User: The target is oxidized purine nucleoside triphosphate hydrolase from Bacteria candidate phyla.

Target sequence: MATQAVLCFIVQGDRVLLARKKRGFGEGWWNGAGGKIKEGETPLEAVLRETQEELGIIPRDPQKVGTLLFFFEDGTPDWEVDVFRAEEYEGEPGESEEMFPSWFVFSKIPYGQMWADDPHWVPLLLAGKRFEGRFTFRDNVTLLSHEIKELTD

Starting minibinder: SHLNLEVEWKDNTVYLFVDGEEVAKIDMQKLKQGVENIEFYESAGFSEEDKEEVREALREKLKNFRDDYFS

Predicted starting complex, target first:
Amino acid sequence: MATQAVLCFIVQGDRVLLARKKRGFGEGWWNGAGGKIKEGETPLEAVLRETQEELGIIPRDPQKVGTLLFFFEDGTPDWEVDVFRAEEYEGEPGESEEMFPSWFVFSKIPYGQMWADDPHWVPLLLAGKRFEGRFTFRDNVTLLSHEIKELTD
Amino acid sequence: SHLNLEVEWKDNTVYLFVDGEEVAKIDMQKLKQGVENIEFYESAGFSEEDKEEVREALREKLKNFRDDYFS
Repeated sequence: MATQAVLCFIVQGDRVLLARKKRGFGEGWWNGAGGKIKEGETPLEAVLRETQEELGIIPRDPQKVGTLLFFFEDGTPDWEVDVFRAEEYEGEPGESEEMFPSWFVFSKIPYGQMWADDPHWVPLLLAGKRFEGRFTFRDNVTLLSHEIKELTD
Repeated sequence: SHLNLEVEWKDNTVYLFVDGEEVAKIDMQKLKQGVENIEFYESAGFSEEDKEEVREALREKLKNFRDDYFS
């Protein structure tokens, strides 16, 4: 069974808020705030908890805009990630034990320091589109194949 | 009887240690292209068989990468 997680991105104008992992495996990588959905928790509840824990903010009216499905090389499911977008938030973005926040102009998003799938779907997120992505990885870092579907309606 | 691989992830580079000795490194962009791009130090004296053993050990650790990242 696939592990369930969420990601949340705050997008304002031409900028997006990202979080950098400060230590441990993946130190220096950027992503949205997020993490695993806990037992008994909705995806939205996980988004609110994770953004507050990691960045000290509460996104206002976050909307699910995408689903990312990750597969092992043999095709078995690995992860299912619900992607949320918000344009407003309460609080001030702040550094936590695990994460360092920073705003990026869209043209400066550090894709080289991000998961290999991100360049295929983050532009859709930034454009306010809805999407579904399917990604097969070798070793969780080498992207072997991808399928992106932009959702209408 | 098995390779004791430890890794340190620092500043977009993964450093590989076998039995406590740094033997190789690979930057994040090359790692995304595959573990075949590991740069083994000549001083480590690894055979091609030893190198492949290290690659497999890293692949095994990477199977849990997202879980470790999100934990």

All structures and binding effects here are computed estimates, untested by experiment.

What does W9F/E21N/D67E/Y69F do to the binder?

Advisor: It is predicted to be neutral, so the starting design remains the reference. Binder F9 keeps target F25 and G26 but trades W29 for E27, while binder F69 picks up W29. Binder E67 preserves the salt bridge to target K36, and position 21 makes no steady contact. The conservative swaps may balance out.

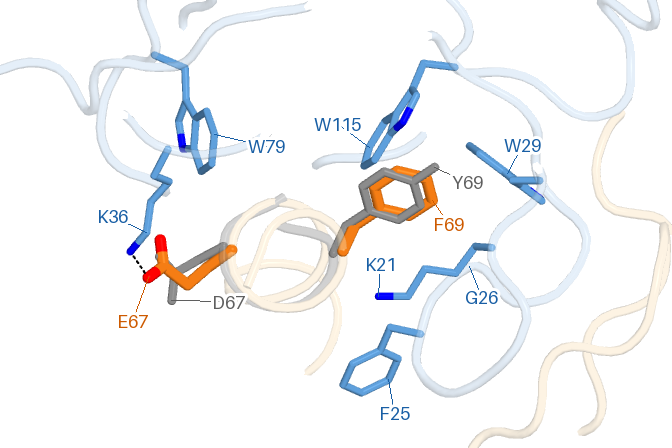
Y69F and D67E appear near target K21, W29 and K36, with old side chains gray, new ones orange and target residues blue. In every panel, a dashed line is a polar contact in that particular model; some don't hold up in repeat predictions, and the text doesn't count them.

User: What about K63A/D67E?

Advisor: Predicted affinity is lower, and the reference stands. Binder K63 hydrogen-bonds through its backbone to target N140, and the variant has no reliable bound structure. Since D67E appears in the neutral design, losing the lysine is the likelier cause, though that backbone bond does not explain why.

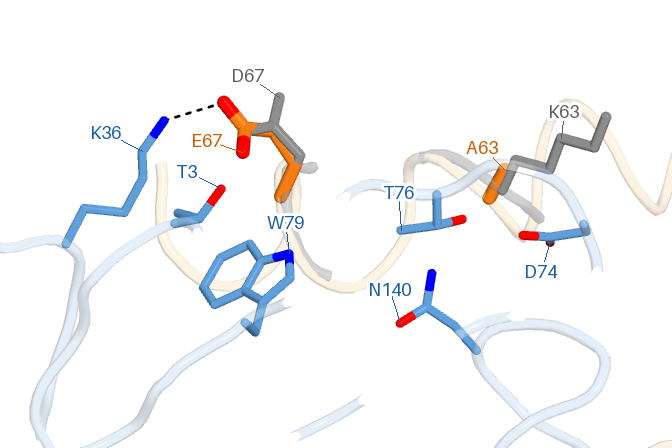
K63A and D67E are shown with target K36, D74 and N140.

User: And L31V/K32I?

Advisor: This pair is predicted to be severely damaging and is dropped. Binder L31 rests against target V141, while binder K32 donates hydrogen bonds to the backbone of target Y111, G112 and M114. The variant cannot be placed confidently, but isoleucine lacks the amine for those bonds, a plausible cost.

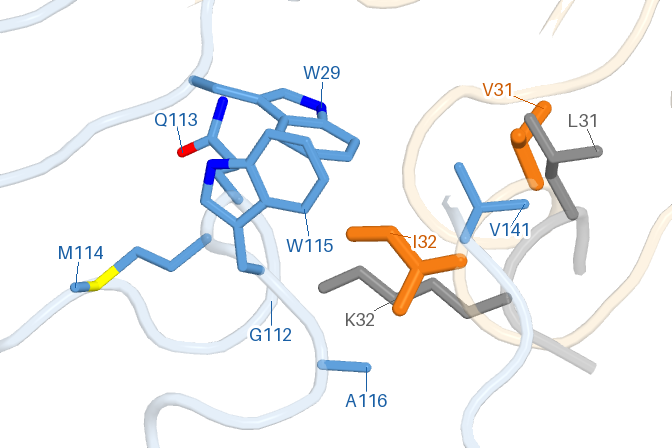
K32I and L31V are drawn beside target G112, M114 and V141.

User: How does L62F/D67E fare?

Advisor: It is predicted to impair binding, leaving the reference unchanged. Binder L62, in the second helix, nestles against target F25, D139 and V141. A rigid ring may fit there less well than leucine, although the new geometry is uncertain.

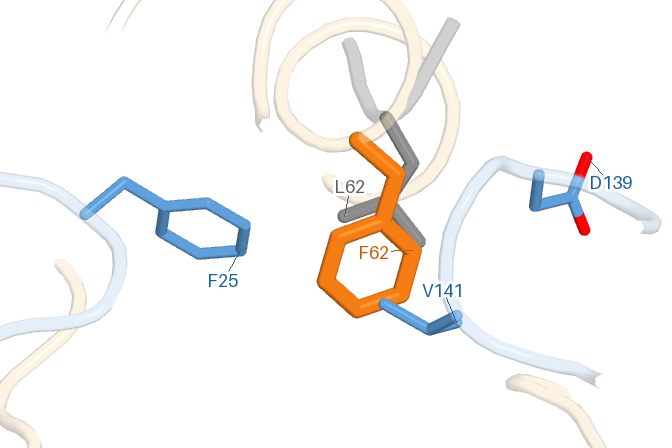
L62F is shown among target F25, D139 and V141.

User: What happens with K32R/Q33E/L62Y/R66K?

Advisor: Predicted affinity is far lower, so none is kept. In the reference, binder R66 lies against target F70, W79 and W115 and pairs with D117, whereas binder Q33 only grazes target T142. No dependable pose emerges. The swaps at 32 and 66 preserve charge, so shape may matter, but the other edits could also be responsible.

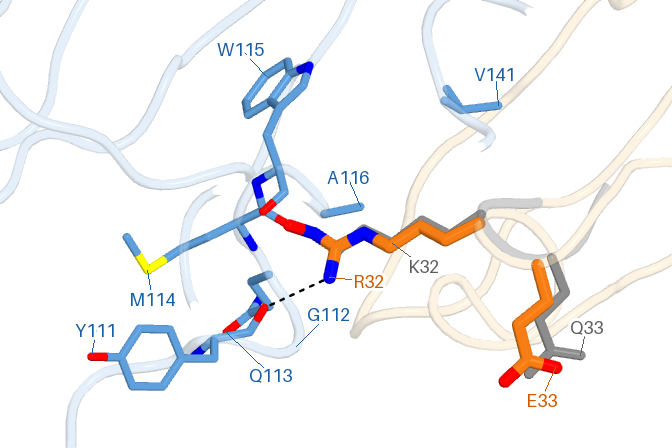
K32R and Q33E appear with target Y111, G112 and M114.

User: What about L31H/F65W?

Advisor: It is predicted to be strongly deleterious and is set aside. Binder F65 sits among target F25, G26, W29, W115 and V141. Tryptophan might crowd this site, and histidine offers target V141 a more polar partner, but there is no trustworthy pose to check either idea.

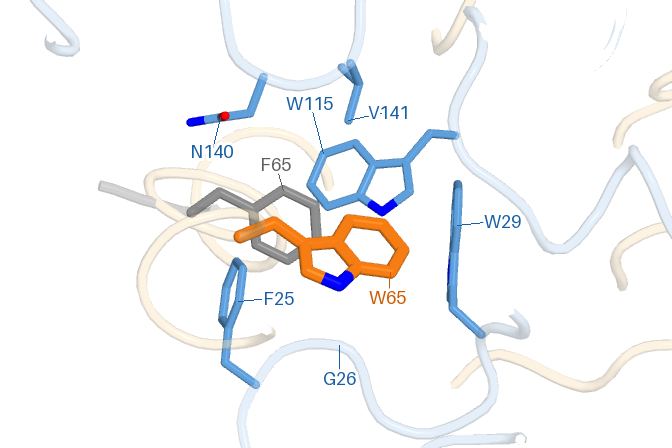
F65W is drawn with target F25, W29 and W115.

User: And K10R/Q29E?

Advisor: This is predicted to improve binding and becomes the reference. On the first strand, binder R10 brushes target E27, where lysine had no steady contact. Binder E29, like the glutamine before it, just reaches target G112. Elsewhere, binder K63 gains hydrogen bonds to target D74 and T76. These contacts do not clearly explain the gain.

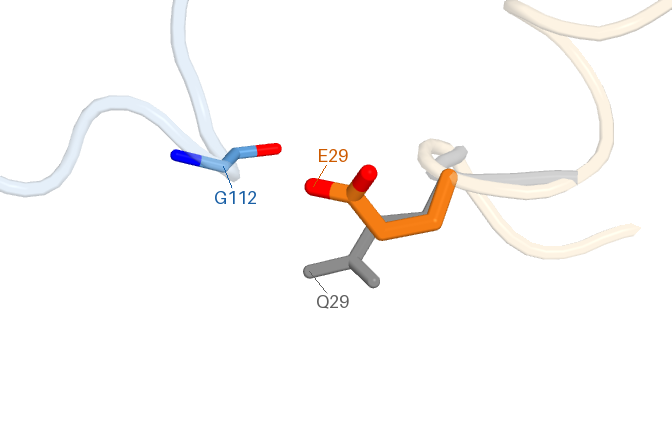
Q29E is shown beside target G112.

User: What does R10N/F70Q do?

Advisor: Predicted affinity is much lower, and the reference holds. Binder F70 contacts target L7, G35, W79 and W115, a largely nonpolar patch that glutamine probably suits poorly. The positive charge near target E27 also goes. How the variant sits is unresolved.

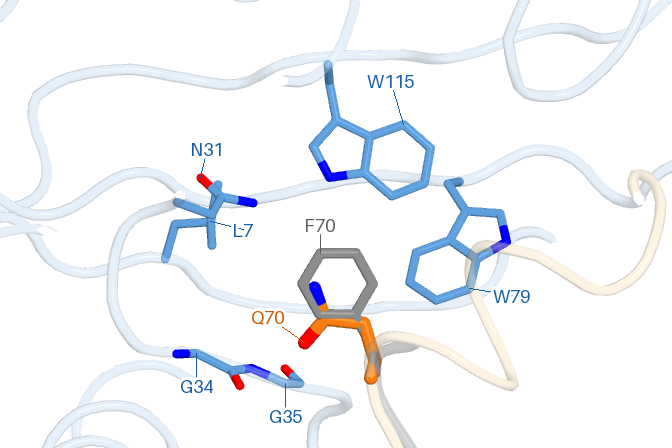
F70Q appears among target L7, W79 and W115.

User: How about L62N/R66F?

Advisor: The pair is predicted to impair binding greatly and is discarded. Binder L62 touches target V141, and binder R66 lies along target F72, W79 and W115 while hydrogen-bonding to N140. With no reliable new pose, the inference is that asparagine sacrifices nonpolar packing and phenylalanine sacrifices hydrogen bonds.

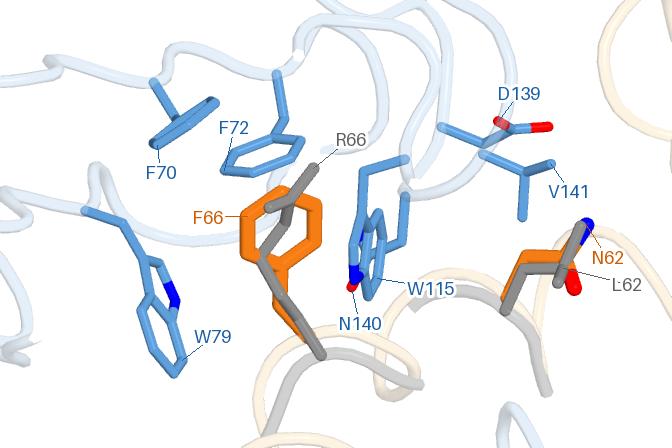
R66F and L62N are drawn with target W79, N140 and V141.

User: What comes of V35Y/S47D/A57F/Y69F?

Advisor: This design is predicted to be highly damaging and is not kept. Binder Y35 gains a hydrogen bond to target D139, while positions 47 and 57 stay out of contact. However, binder residue 69 loses target W29, and binder K32 loses its bond to target Y111. Such losses may outweigh the added contact.

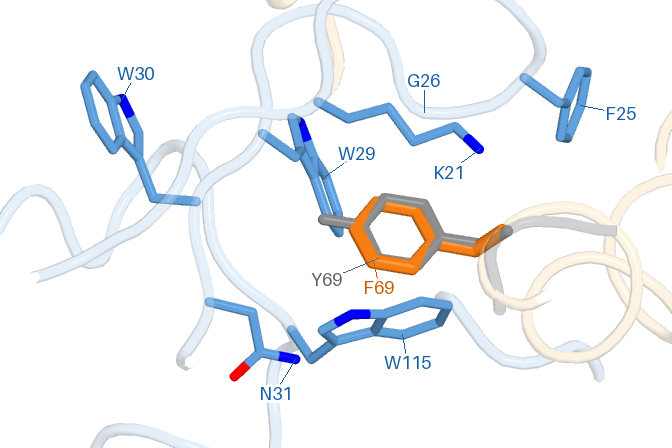
Y69F is shown with target K21, W29 and W115.

User: And G34Q/L62A?

Advisor: It is predicted to be deleterious, so the reference stays. Binder loop residue 34 remains marginal. Binder A62 still bonds to target N140 through its backbone but touches D139 instead of V141, and binder K32 loses its bond to target T142. A shorter side chain or a less flexible loop could be responsible.

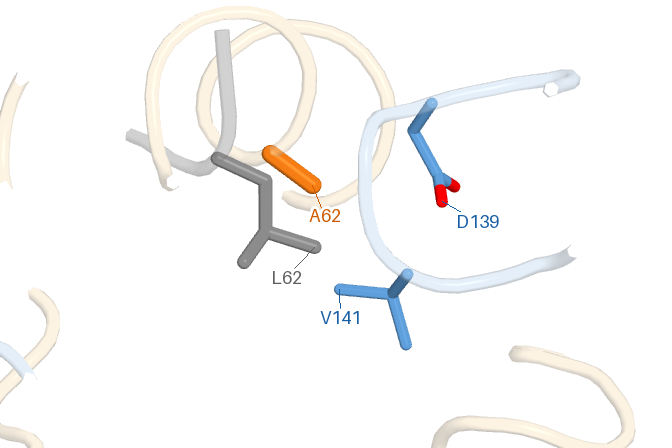
L62A appears beside target D139 and V141.

User: What about V35E/F65W?

Advisor: Predicted affinity is far lower, and both are dropped. Binder W65 keeps the same neighbors as phenylalanine, but binder E35 brings a negative charge near target D139, where valine made no steady contact. Binder E36 also loses its salt bridge to target R138. Repulsion is plausible, though the larger ring may contribute.

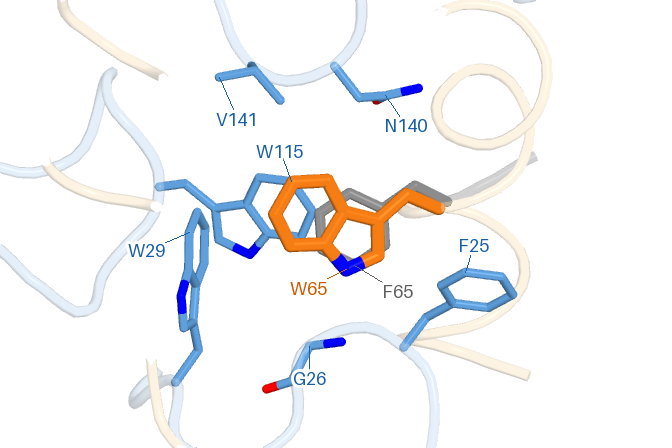
F65W is shown amid target F25, W29, W115 and V141.

User: How does D11N/D68L fare?

Advisor: It is predicted to be advantageous and becomes the reference. Binder D11 only skims target E27 and G28, whereas N11 makes backbone hydrogen bonds to target E27 and W29. Binder W9 adds one to target G26. Removing a negative charge near E27 may let the backbones approach. Binder residue 68 touches target F25 before and after, and its share is unclear.

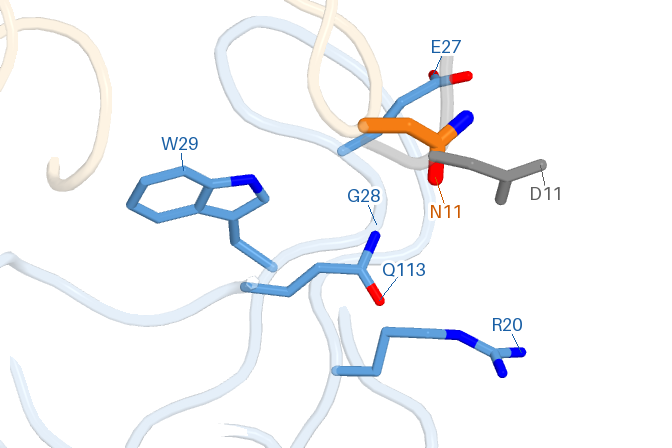
D11N is drawn near target E27, G28 and W29.

User: What does L16I/K25S/N64S/L68E do?

Advisor: Predicted affinity is higher, and all four enter the reference. Binder positions 16 and 25 have no steady contact, 64 still grazes target N140, and 68 still meets target F25. Nothing local explains the gain, but binder N12 now bonds to the backbone of target E27 and W29, so a better-seated loop may help.

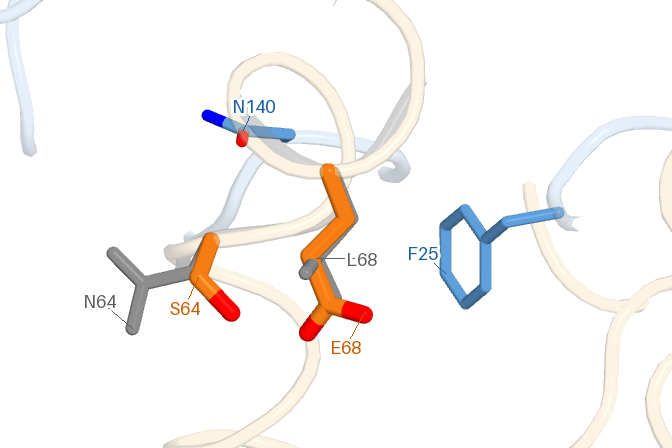
L68E and N64S appear with target F25 and N140.

User: And W9F/Y69F?

Advisor: Here the pair is predicted to be strongly deleterious, and the reference is retained. Binder F9 loses target W29, W115 and the backbone bond to G26, while binder N11 and N12 lose their bonds to target E27. Binder F69 keeps its packing but not its bond to target K21. Both edits were part of the neutral first design, perhaps because that reference lacked this backbone network to lose.

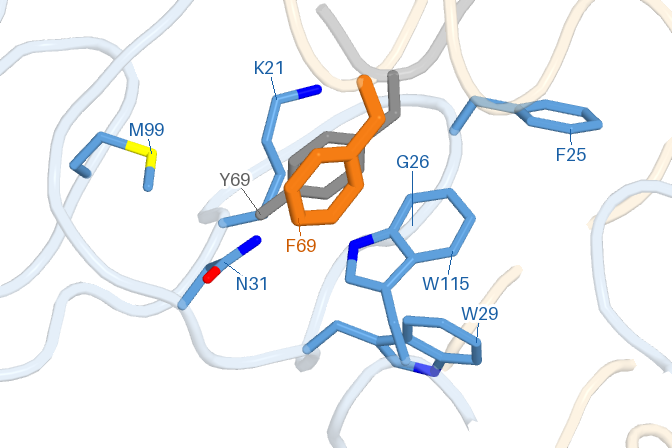
Y69F is drawn beside target K21, G26 and W29.

User: What about W9F/R10K/N11D/S25K?

Advisor: It is predicted to impair binding severely and is not adopted. Binder F9 again loses target W29 and W115, binder K10 and D11 only brush target E27, and the backbone bonds to E27 disappear. Binder position 25 remains out of contact. The same network seems to unravel even with binder Y69 intact, though no single edit is isolated.

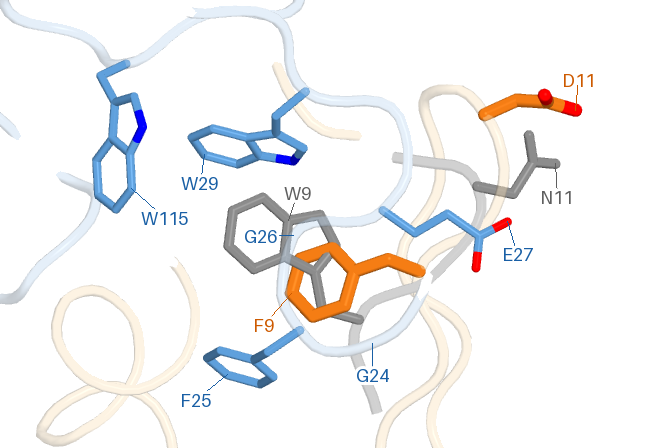
W9F and N11D are shown with target G26, E27 and W29.

User: Which design is best overall?

Advisor: The one carrying K10R/D11N/L16I/K25S/Q29E/N64S/D68E relative to the start. Its predicted affinity is far higher, and its interface is modeled with confidence.

Final sequence: SHLNLEVEWRNNTVYIFVDGEEVASIDMEKLKQGVENIEFYESAGFSEEDKEEVREALREKLKSFRDEYFS

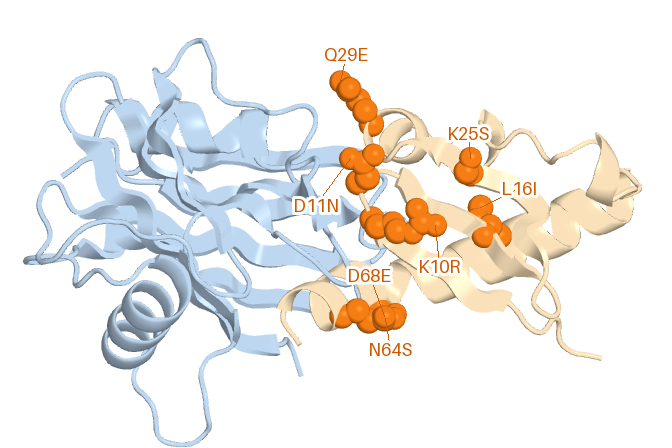
The whole complex shows the target in pale blue and the binder in pale orange, with side chains that differ from the start as orange spheres.

User: What does this target want from a binder?

Advisor: The predictions favor aromatic binder residues W9, F65 and Y69 around target F25, W29 and W115, with binder F70 against target W79. They favor neutral asparagines at binder 11 and 12, whose backbones pair with target E27, and leucines at binder 31 and 62 against target V141. Among charged binder residues, K32 bonds to the backbone of target Y111, G112 and M114, R66 combines aromatic packing with a salt bridge to target D117, and E36 and D67 pair with target R138 and K36.

They disfavor acids at binder 11 or 35, a smaller ring at 9 once the backbones pair, tryptophan at 65, glutamine at 70, and the replacements tried at 31, 32, 62, 63 and 66. Because the edits come in groups, each preference remains an inference.